User: My target is a TetR family transcriptional regulator from Dactylosporangium, and my starting design is a 66-residue minibinder.

Target: MGHREDLLEGAVRCILEKGYASTTARDIVEASGTNLGSIGYHYGGMANLMAAALERAVEAWGLSLANAIMTAGADGLTGVERFERYFEHMIESVKSQRPLMLATFDAFLQAEHSEPVKLMLVEGMRGARRLWAQVFHGIDGAAEPAKADLVGSFYQALVSGVLTQVLIDADDAPTAQDLSAAVRIVAASF

Starting design: MSKSERKKKVEEEARELARSLRKYARKILKEYNDDDDDGGGIAIKVIAILFFFYSQAAIALVLVNS

The predicted pose of the binder on its target:
């Protein structure tokens, strides 16, 4: 039972209770039952400790989300049902975590003024395109990179466009079923 | 492609995405100064980006595991 893990757990708790910006070294020392020297010794400083704590907190969010979605069931889904289930969960995430989703759009604007934020977003979008191509169409990005990127770009545009509508006017925004129906109508013109 | 093969590929892609995002998040937060903005600071933007993409990865993983 080391001070390193105690510090990390204390920092995570402080972030969840007070928020990242409001968390001080004194808060963490108090929450973890350690001392200020421990932060320097184990993490090299407050910034490194807070980064590790955010990583831990985000991992916990991902596990919690995955568990909640597994309760809804996804066995035997058709392509349309998989599409609709995906967008249902994405839309619900926006509604339940509105401040974080608004901050995401603010981060898009920040890319104009911050190269590190821009690169983080570029890498995230690249990875998401590959996930969407595989999940919805079974396209392997390593074997068929151009096709995966093409299809993934479509899903990126659709996700971003739907989320802005939900943020601005949730009551009139399209549902997942509206999206799938719209795709069918659009595809008939090709 | 079999259900098992698709699941394995999505898991690999999700892991790679998470690793890449963590690298950039650490870099940004290491240089962070939270005196600049109490409500819309860079830390909140980093958290929001992580949440946004991790939510997408989590949903993808569940949808291929069934």
């Amino acid at each position: 039972m080391g001070h390193r893990e105690d510090l990390l757990e204390g920092a995570v708790r402080c972030i969840l209770e007070k928020g990242y910006a409001s968390t001080t070294a004194r808060d963490i020392v108090e929450a973890s039952g350690t001392n200020l020297g421990s932060i320097g010794y184990h993490y090299g400083g407050m910034a490194n400790l807070m980064a590790a704590a955010l990583e831990r907190a985000v991992e916990a969010w991902g596990l919690s989300l995955a568990n909640a979605i597994m309760t809804a069931g996804a066995d035997g889904l058709t392509g349309v049902e998989r599409f609709e289930r995906y967008f249902e969960h994405m839309i619900e995430s926006v509604k339940s975590q509105r401040p974080l989703m608004l901050a995401t759009f603010d981060a898009f604007l920040q890319a104009e003024h911050s190269e590190p934020v821009k690169l983080m977003l570029v890498e995230g979008m690249r990875g998401a395109r590959r996930l969407w191509a595989q999940v919805f169409h079974g396209i392997d990005g390593a074997a068929e990179p151009a096709k995966a990127d093409l299809v993934g770009s479509f899903y990126q545009a659709l996700v971003s466009g739907v989320l802005t509508q939900v943020l601005i006017d949730a009551d009139d925004a399209p549902t997942a079923q509206d999206l799938s129906a719209a795709v069918r109508i659009v595809a008939a013109s090709f | 492609m079999s259900k098992s093969e698709r699941k394995k590929k999505v898991e690999e892609e999700a892991r790679e995405l998470a690793r890449s995002l963590r690298k950039y998040a650490r870099k940004i937060l290491k240089e962070y100064n939270d005196d600049d903005d109490d409500g819309g600071g860079i830390a909140i933007k980093v958290i929001a980006i992580l949440f946004f993409f991790y939510s997408q990865a989590a949903i993808a993983l569940v949808l291929v595991n069934s």

How does the binder sit?

Expert: It uses two helices. The second lays I49, F51, F52, F53, I59 and L63 against a largely hydrophobic target surface. The first adds nonpolar contacts and salt bridges to target E55, E59 and D140. All structures and outcomes here are computed predictions, untested by experiment.

User: What does S to T at position 55 of the binder do?

Expert: It is predicted to stabilize the complex. Serine only grazes target L65, whereas threonine meets target W61 and M90, so its extra methyl group probably fills nonpolar space. Binder Q56 loses a hydrogen bond to target Y86, but this variant becomes the best design so far.

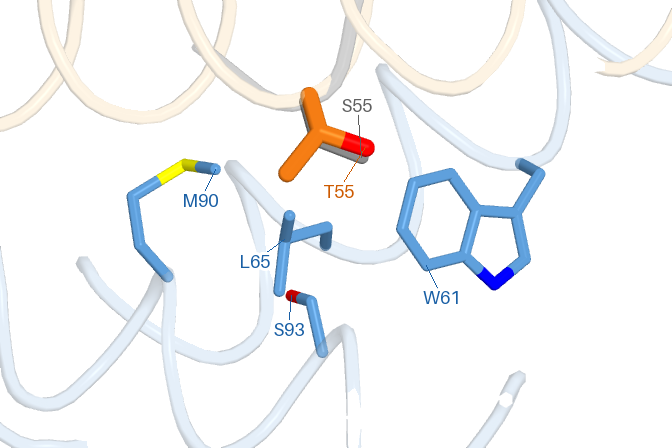
S to T at position 55 near target W61, L65, M90 and S93, with the old side chain gray, the new one orange and target residues blue. Dashes in these pictures mark polar contacts in a single prediction; only those that persist from model to model count as bonds in the text.

User: Next, Y to R at position 24 with I to L at position 59?

Expert: The pair is predicted to stabilize the complex further, and both carry forward. Arginine keeps tyrosine's contacts with target L119 and M120 and forms a salt bridge with E123. Leucine stays against target Y86, H89 and M90, trading L65 and I69 for W132 in this prediction. Either charge pairing or the altered fit could be responsible.

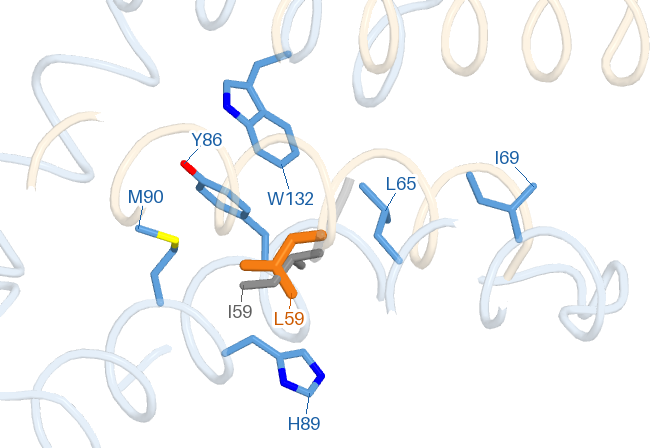
I to L at position 59, among target L65, I69, Y86, H89, M90 and W132.

User: K to N at position 3 and R to Y at position 22?

Expert: Together they are predicted to destabilize the complex. Position 3 has no lasting target contact either way. Arginine at 22 only brushes target E59, while tyrosine hydrogen-bonds to E55, but binder R26 loses its salt bridge to E55. Removing positive charge beside these glutamates may be the cost.

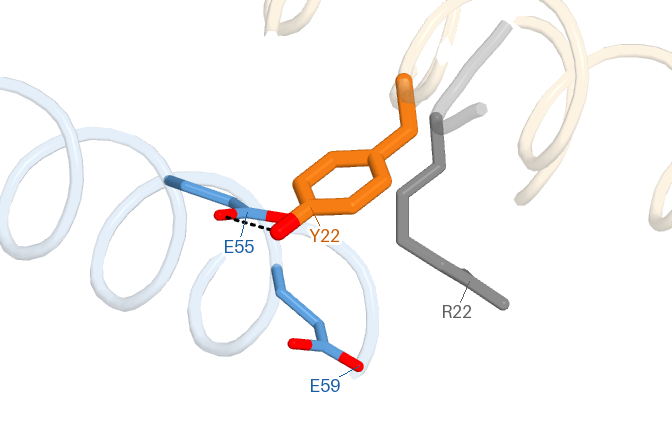
R to Y at position 22, beside target E55 and E59.

User: How about K to S at position 3 with L to N at position 17?

Expert: This variant is predicted to destabilize the complex greatly. Position 3 again stays clear of the target. Leucine at 17 rests against target G127; asparagine does too, adding a backbone hydrogen bond. That bond may not repay the loss of a hydrophobic, helix-friendly side chain.

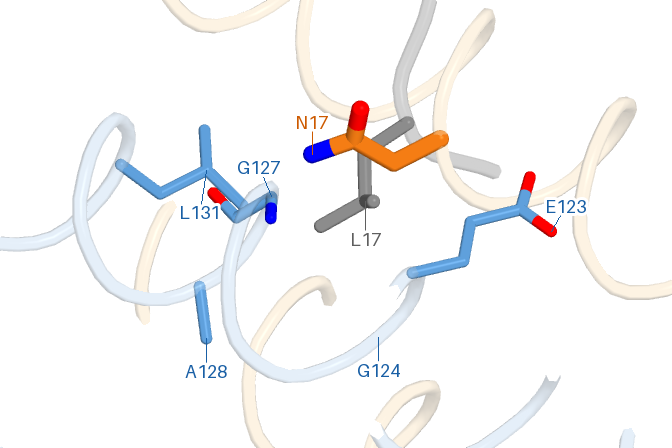
L to N at position 17, with target E123, G124, G127, A128 and L131.

User: E to I at position 11 and G to Y at position 39?

Expert: The prediction is a less stable complex. Neither original residue holds the target, isoleucine adds no contact, and tyrosine merely skims target N48. The contacts offer no clear explanation.

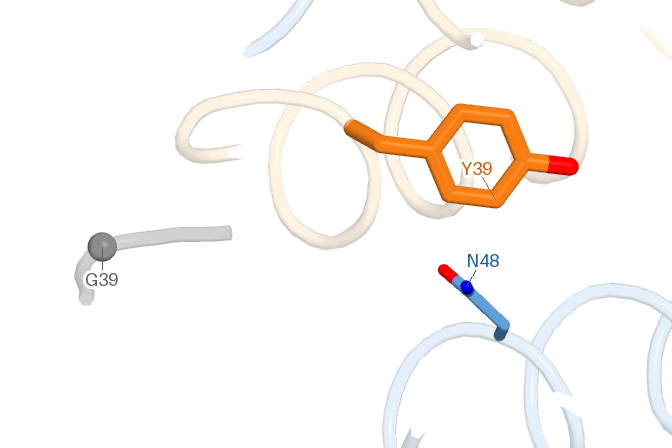
G to Y at position 39 near target N48, with the old binder overlaid on the new pose.

User: I to L at position 47 plus L to E at position 61?

Expert: Predicted stability is essentially unchanged, so neither is kept. Leucine at 47 retains isoleucine's contact with target L54 but not E55. Binder position 61 stays off the target, which may be why it tolerates a charge.

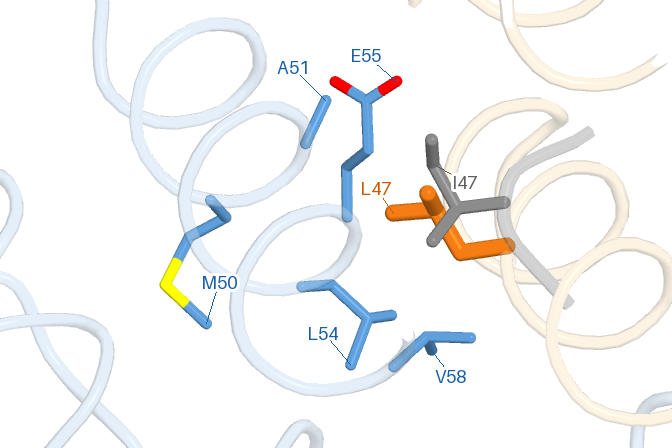
I to L at position 47, near target M50, A51, L54, E55 and V58.

User: And L to T at position 61 with N to S at position 65?

Expert: These are predicted to stabilize the complex, giving a new best design so far. Position 61 still makes no steady contact. Serine at 65 lightly touches target D75, as asparagine does, and also M70. Elsewhere, binder I28 and V64 gain target V117 and V135, while binder K45 loses its salt bridge to D106. The benefit may be indirect, and neither mutation can be credited alone.

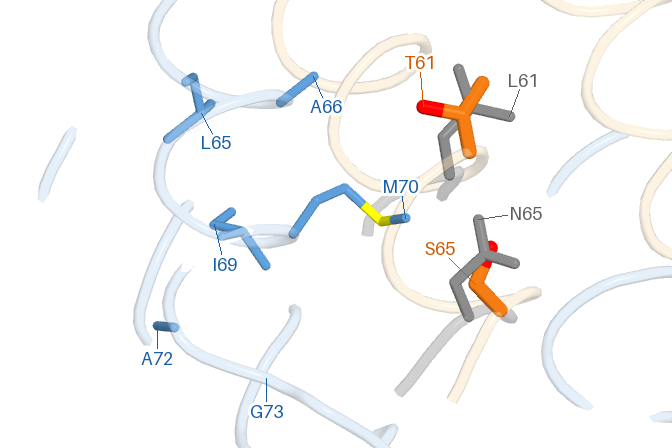
N to S at position 65 and L to T at position 61, with target L65, A66, I69, M70, A72 and G73.

User: What about R to L at position 6 and G to P at position 40?

Expert: A loss of stability is predicted. Leucine keeps arginine's contact with target Q134, and proline just reaches target Y20, which glycine does not. Binder I28 and A48 lose target V117 and L100, perhaps because a stiffer loop shifts the helices.

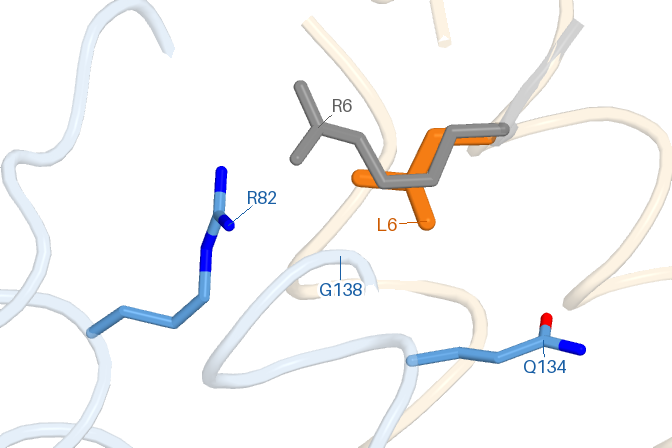
R to L at position 6, near target R82, Q134 and G138.

User: F to V at position 52 with V to Y at position 62?

Expert: They are predicted to destabilize the complex severely. Phenylalanine spans target M90, M101, T104 and F108, whereas valine reaches only T104, probably leaving a cavity. Tyrosine at 62 keeps target I69 and M70 but loses A66, so it may contribute too.

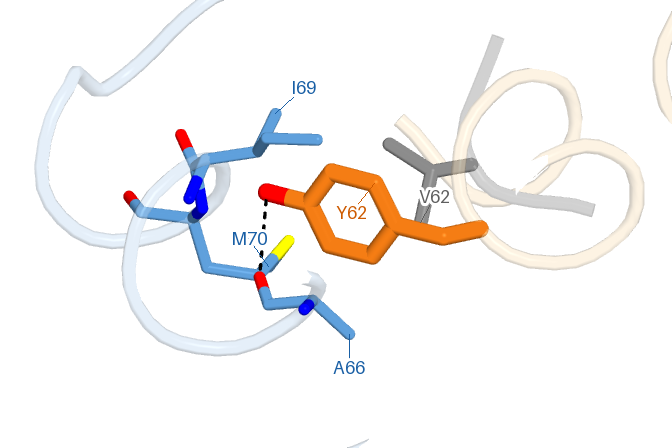
V to Y at position 62, beside target A66, I69 and M70.

User: V to I at position 62 and L to V at position 63?

Expert: The complex is predicted to be far less stable. Isoleucine at 62 exchanges target M70 for L65. Valine at 63 retains target R82, R85 and Y86 but loses W132. Both positions seem sensitive to side-chain size.

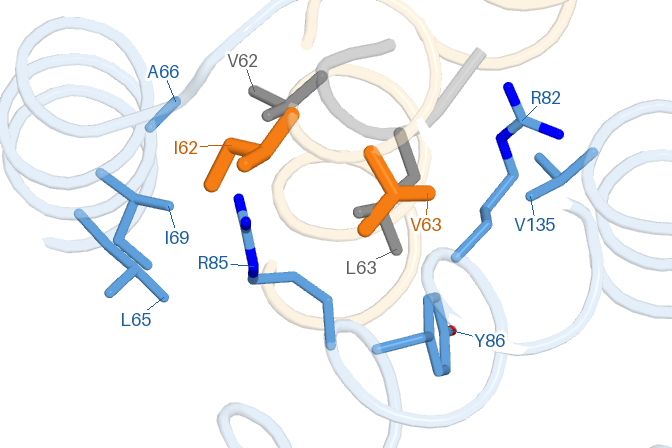
L to V at position 63 and V to I at position 62, with target L65, A66, I69, R82, R85, Y86 and V135.

User: F to Y at position 51 and Q to T at position 56?

Expert: This pair is predicted to destabilize the complex sharply. Tyrosine gains a hydrogen bond to the backbone of target S93 but loses V58. Glutamine at 56 hydrogen-bonds to target Y86, W132 and Q156; threonine touches A128 and W132 without those bonds, likely being too short.

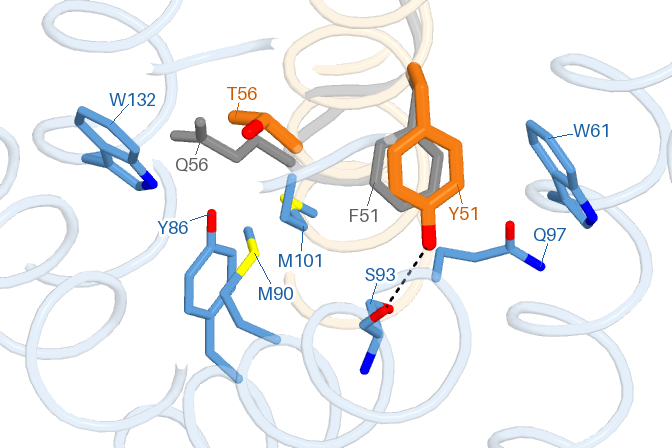
F to Y at position 51 and Q to T at position 56, among target W61, Y86, M90, S93, Q97, M101 and W132.

User: A to L at position 48 alone?

Expert: That mutation is predicted to destabilize the complex. Alanine nestles against target L100, A103 and T104, with a backbone hydrogen bond to T104. Leucine gains A107 but loses L100 and that bond, suggesting its bulk prevents a close approach.

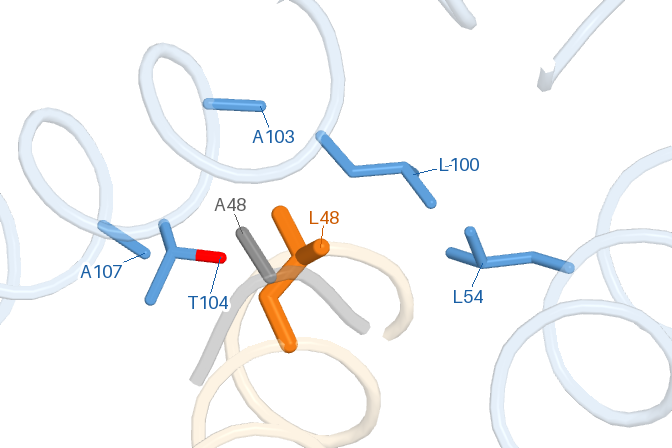
A to L at position 48, near target L54, L100, A103, T104 and A107.

User: A to I at position 57 with L to V at position 63?

Expert: Predicted stability falls. Isoleucine at 57, like alanine, hardly reaches target L131, so the added bulk buys little. Valine at 63 again gives up target W132, a plausible cause.

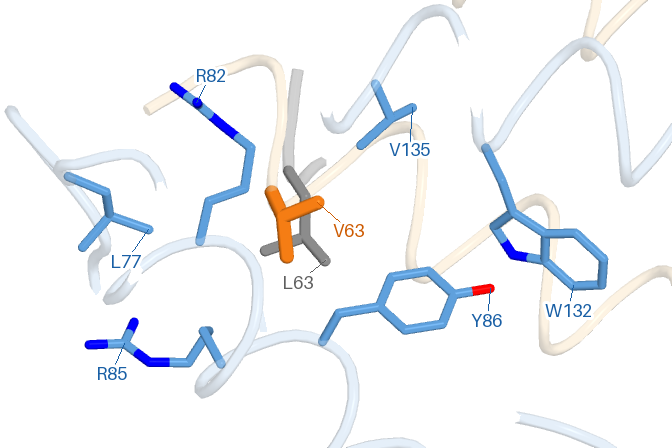
L to V at position 63, with target L77, R82, R85, Y86, W132 and V135.

User: A to L at position 48 together with L to V at position 63?

Expert: The combination is also predicted to destabilize the complex. Leucine at 48 gains target L54 and A107 but again loses L100 and the T104 hydrogen bond. Valine loses target W132 and the backbone hydrogen bond to R82. Since the mutation at 48 is unfavorable alone, valine's share is unclear.

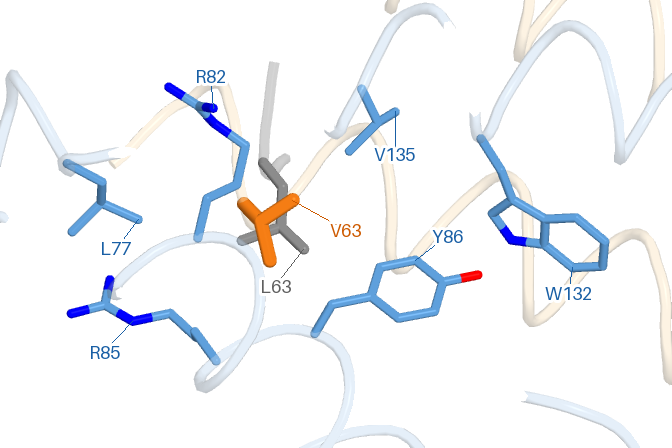
L to V at position 63, beside target L77, R82, R85, Y86, W132 and V135.

User: Q to T at position 56 with L to V at position 63?

Expert: A large destabilization is predicted. Threonine again forfeits glutamine's hydrogen bonds, and valine misses target W132. Both variants with T56 fare very poorly, which points to that polar network, although the mutation never appears alone.

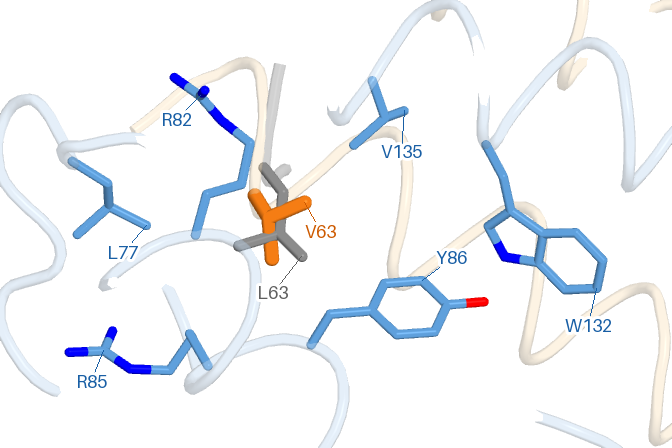
L to V at position 63, near target L77, R82, R85, Y86, W132 and V135.

User: Which design is best overall?

Expert: The one carrying R24, T55, L59, T61 and S65. Its interface is modelled with confidence, and its complex is predicted to be far more stable than the starting one.

Final design: MSKSERKKKVEEEARELARSLRKRARKILKEYNDDDDDGGGIAIKVIAILFFFYTQAALATVLVSS

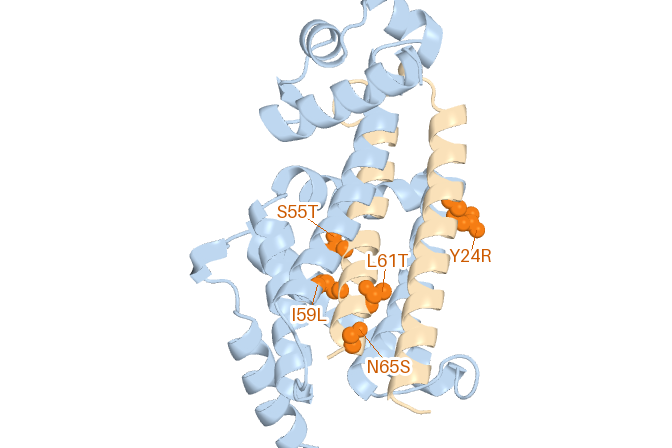
The whole final complex, with the target pale blue, the binder pale orange and side chains that differ from the start as orange spheres.

User: What does this target want from a binder?

Expert: The predictions favor a closely fitted, mostly hydrophobic second helix: small alanine at 48, phenylalanines at 51 and 52, threonine at 55, valine at 62, and leucines at 59 and 63 reaching target W132. Glutamine at 56 supplies hydrogen bonds to target Y86, W132 and Q156. On the first helix, they favor leucine at 17 and arginines at 22, 24 and 26 facing target glutamates.

They disfavor enlarging positions 48 or 62, shortening 52, 56 or 63, and making 17 polar. Apart from positions 48 and 55, these preferences are inferred from paired mutations or contacts, so they are less certain.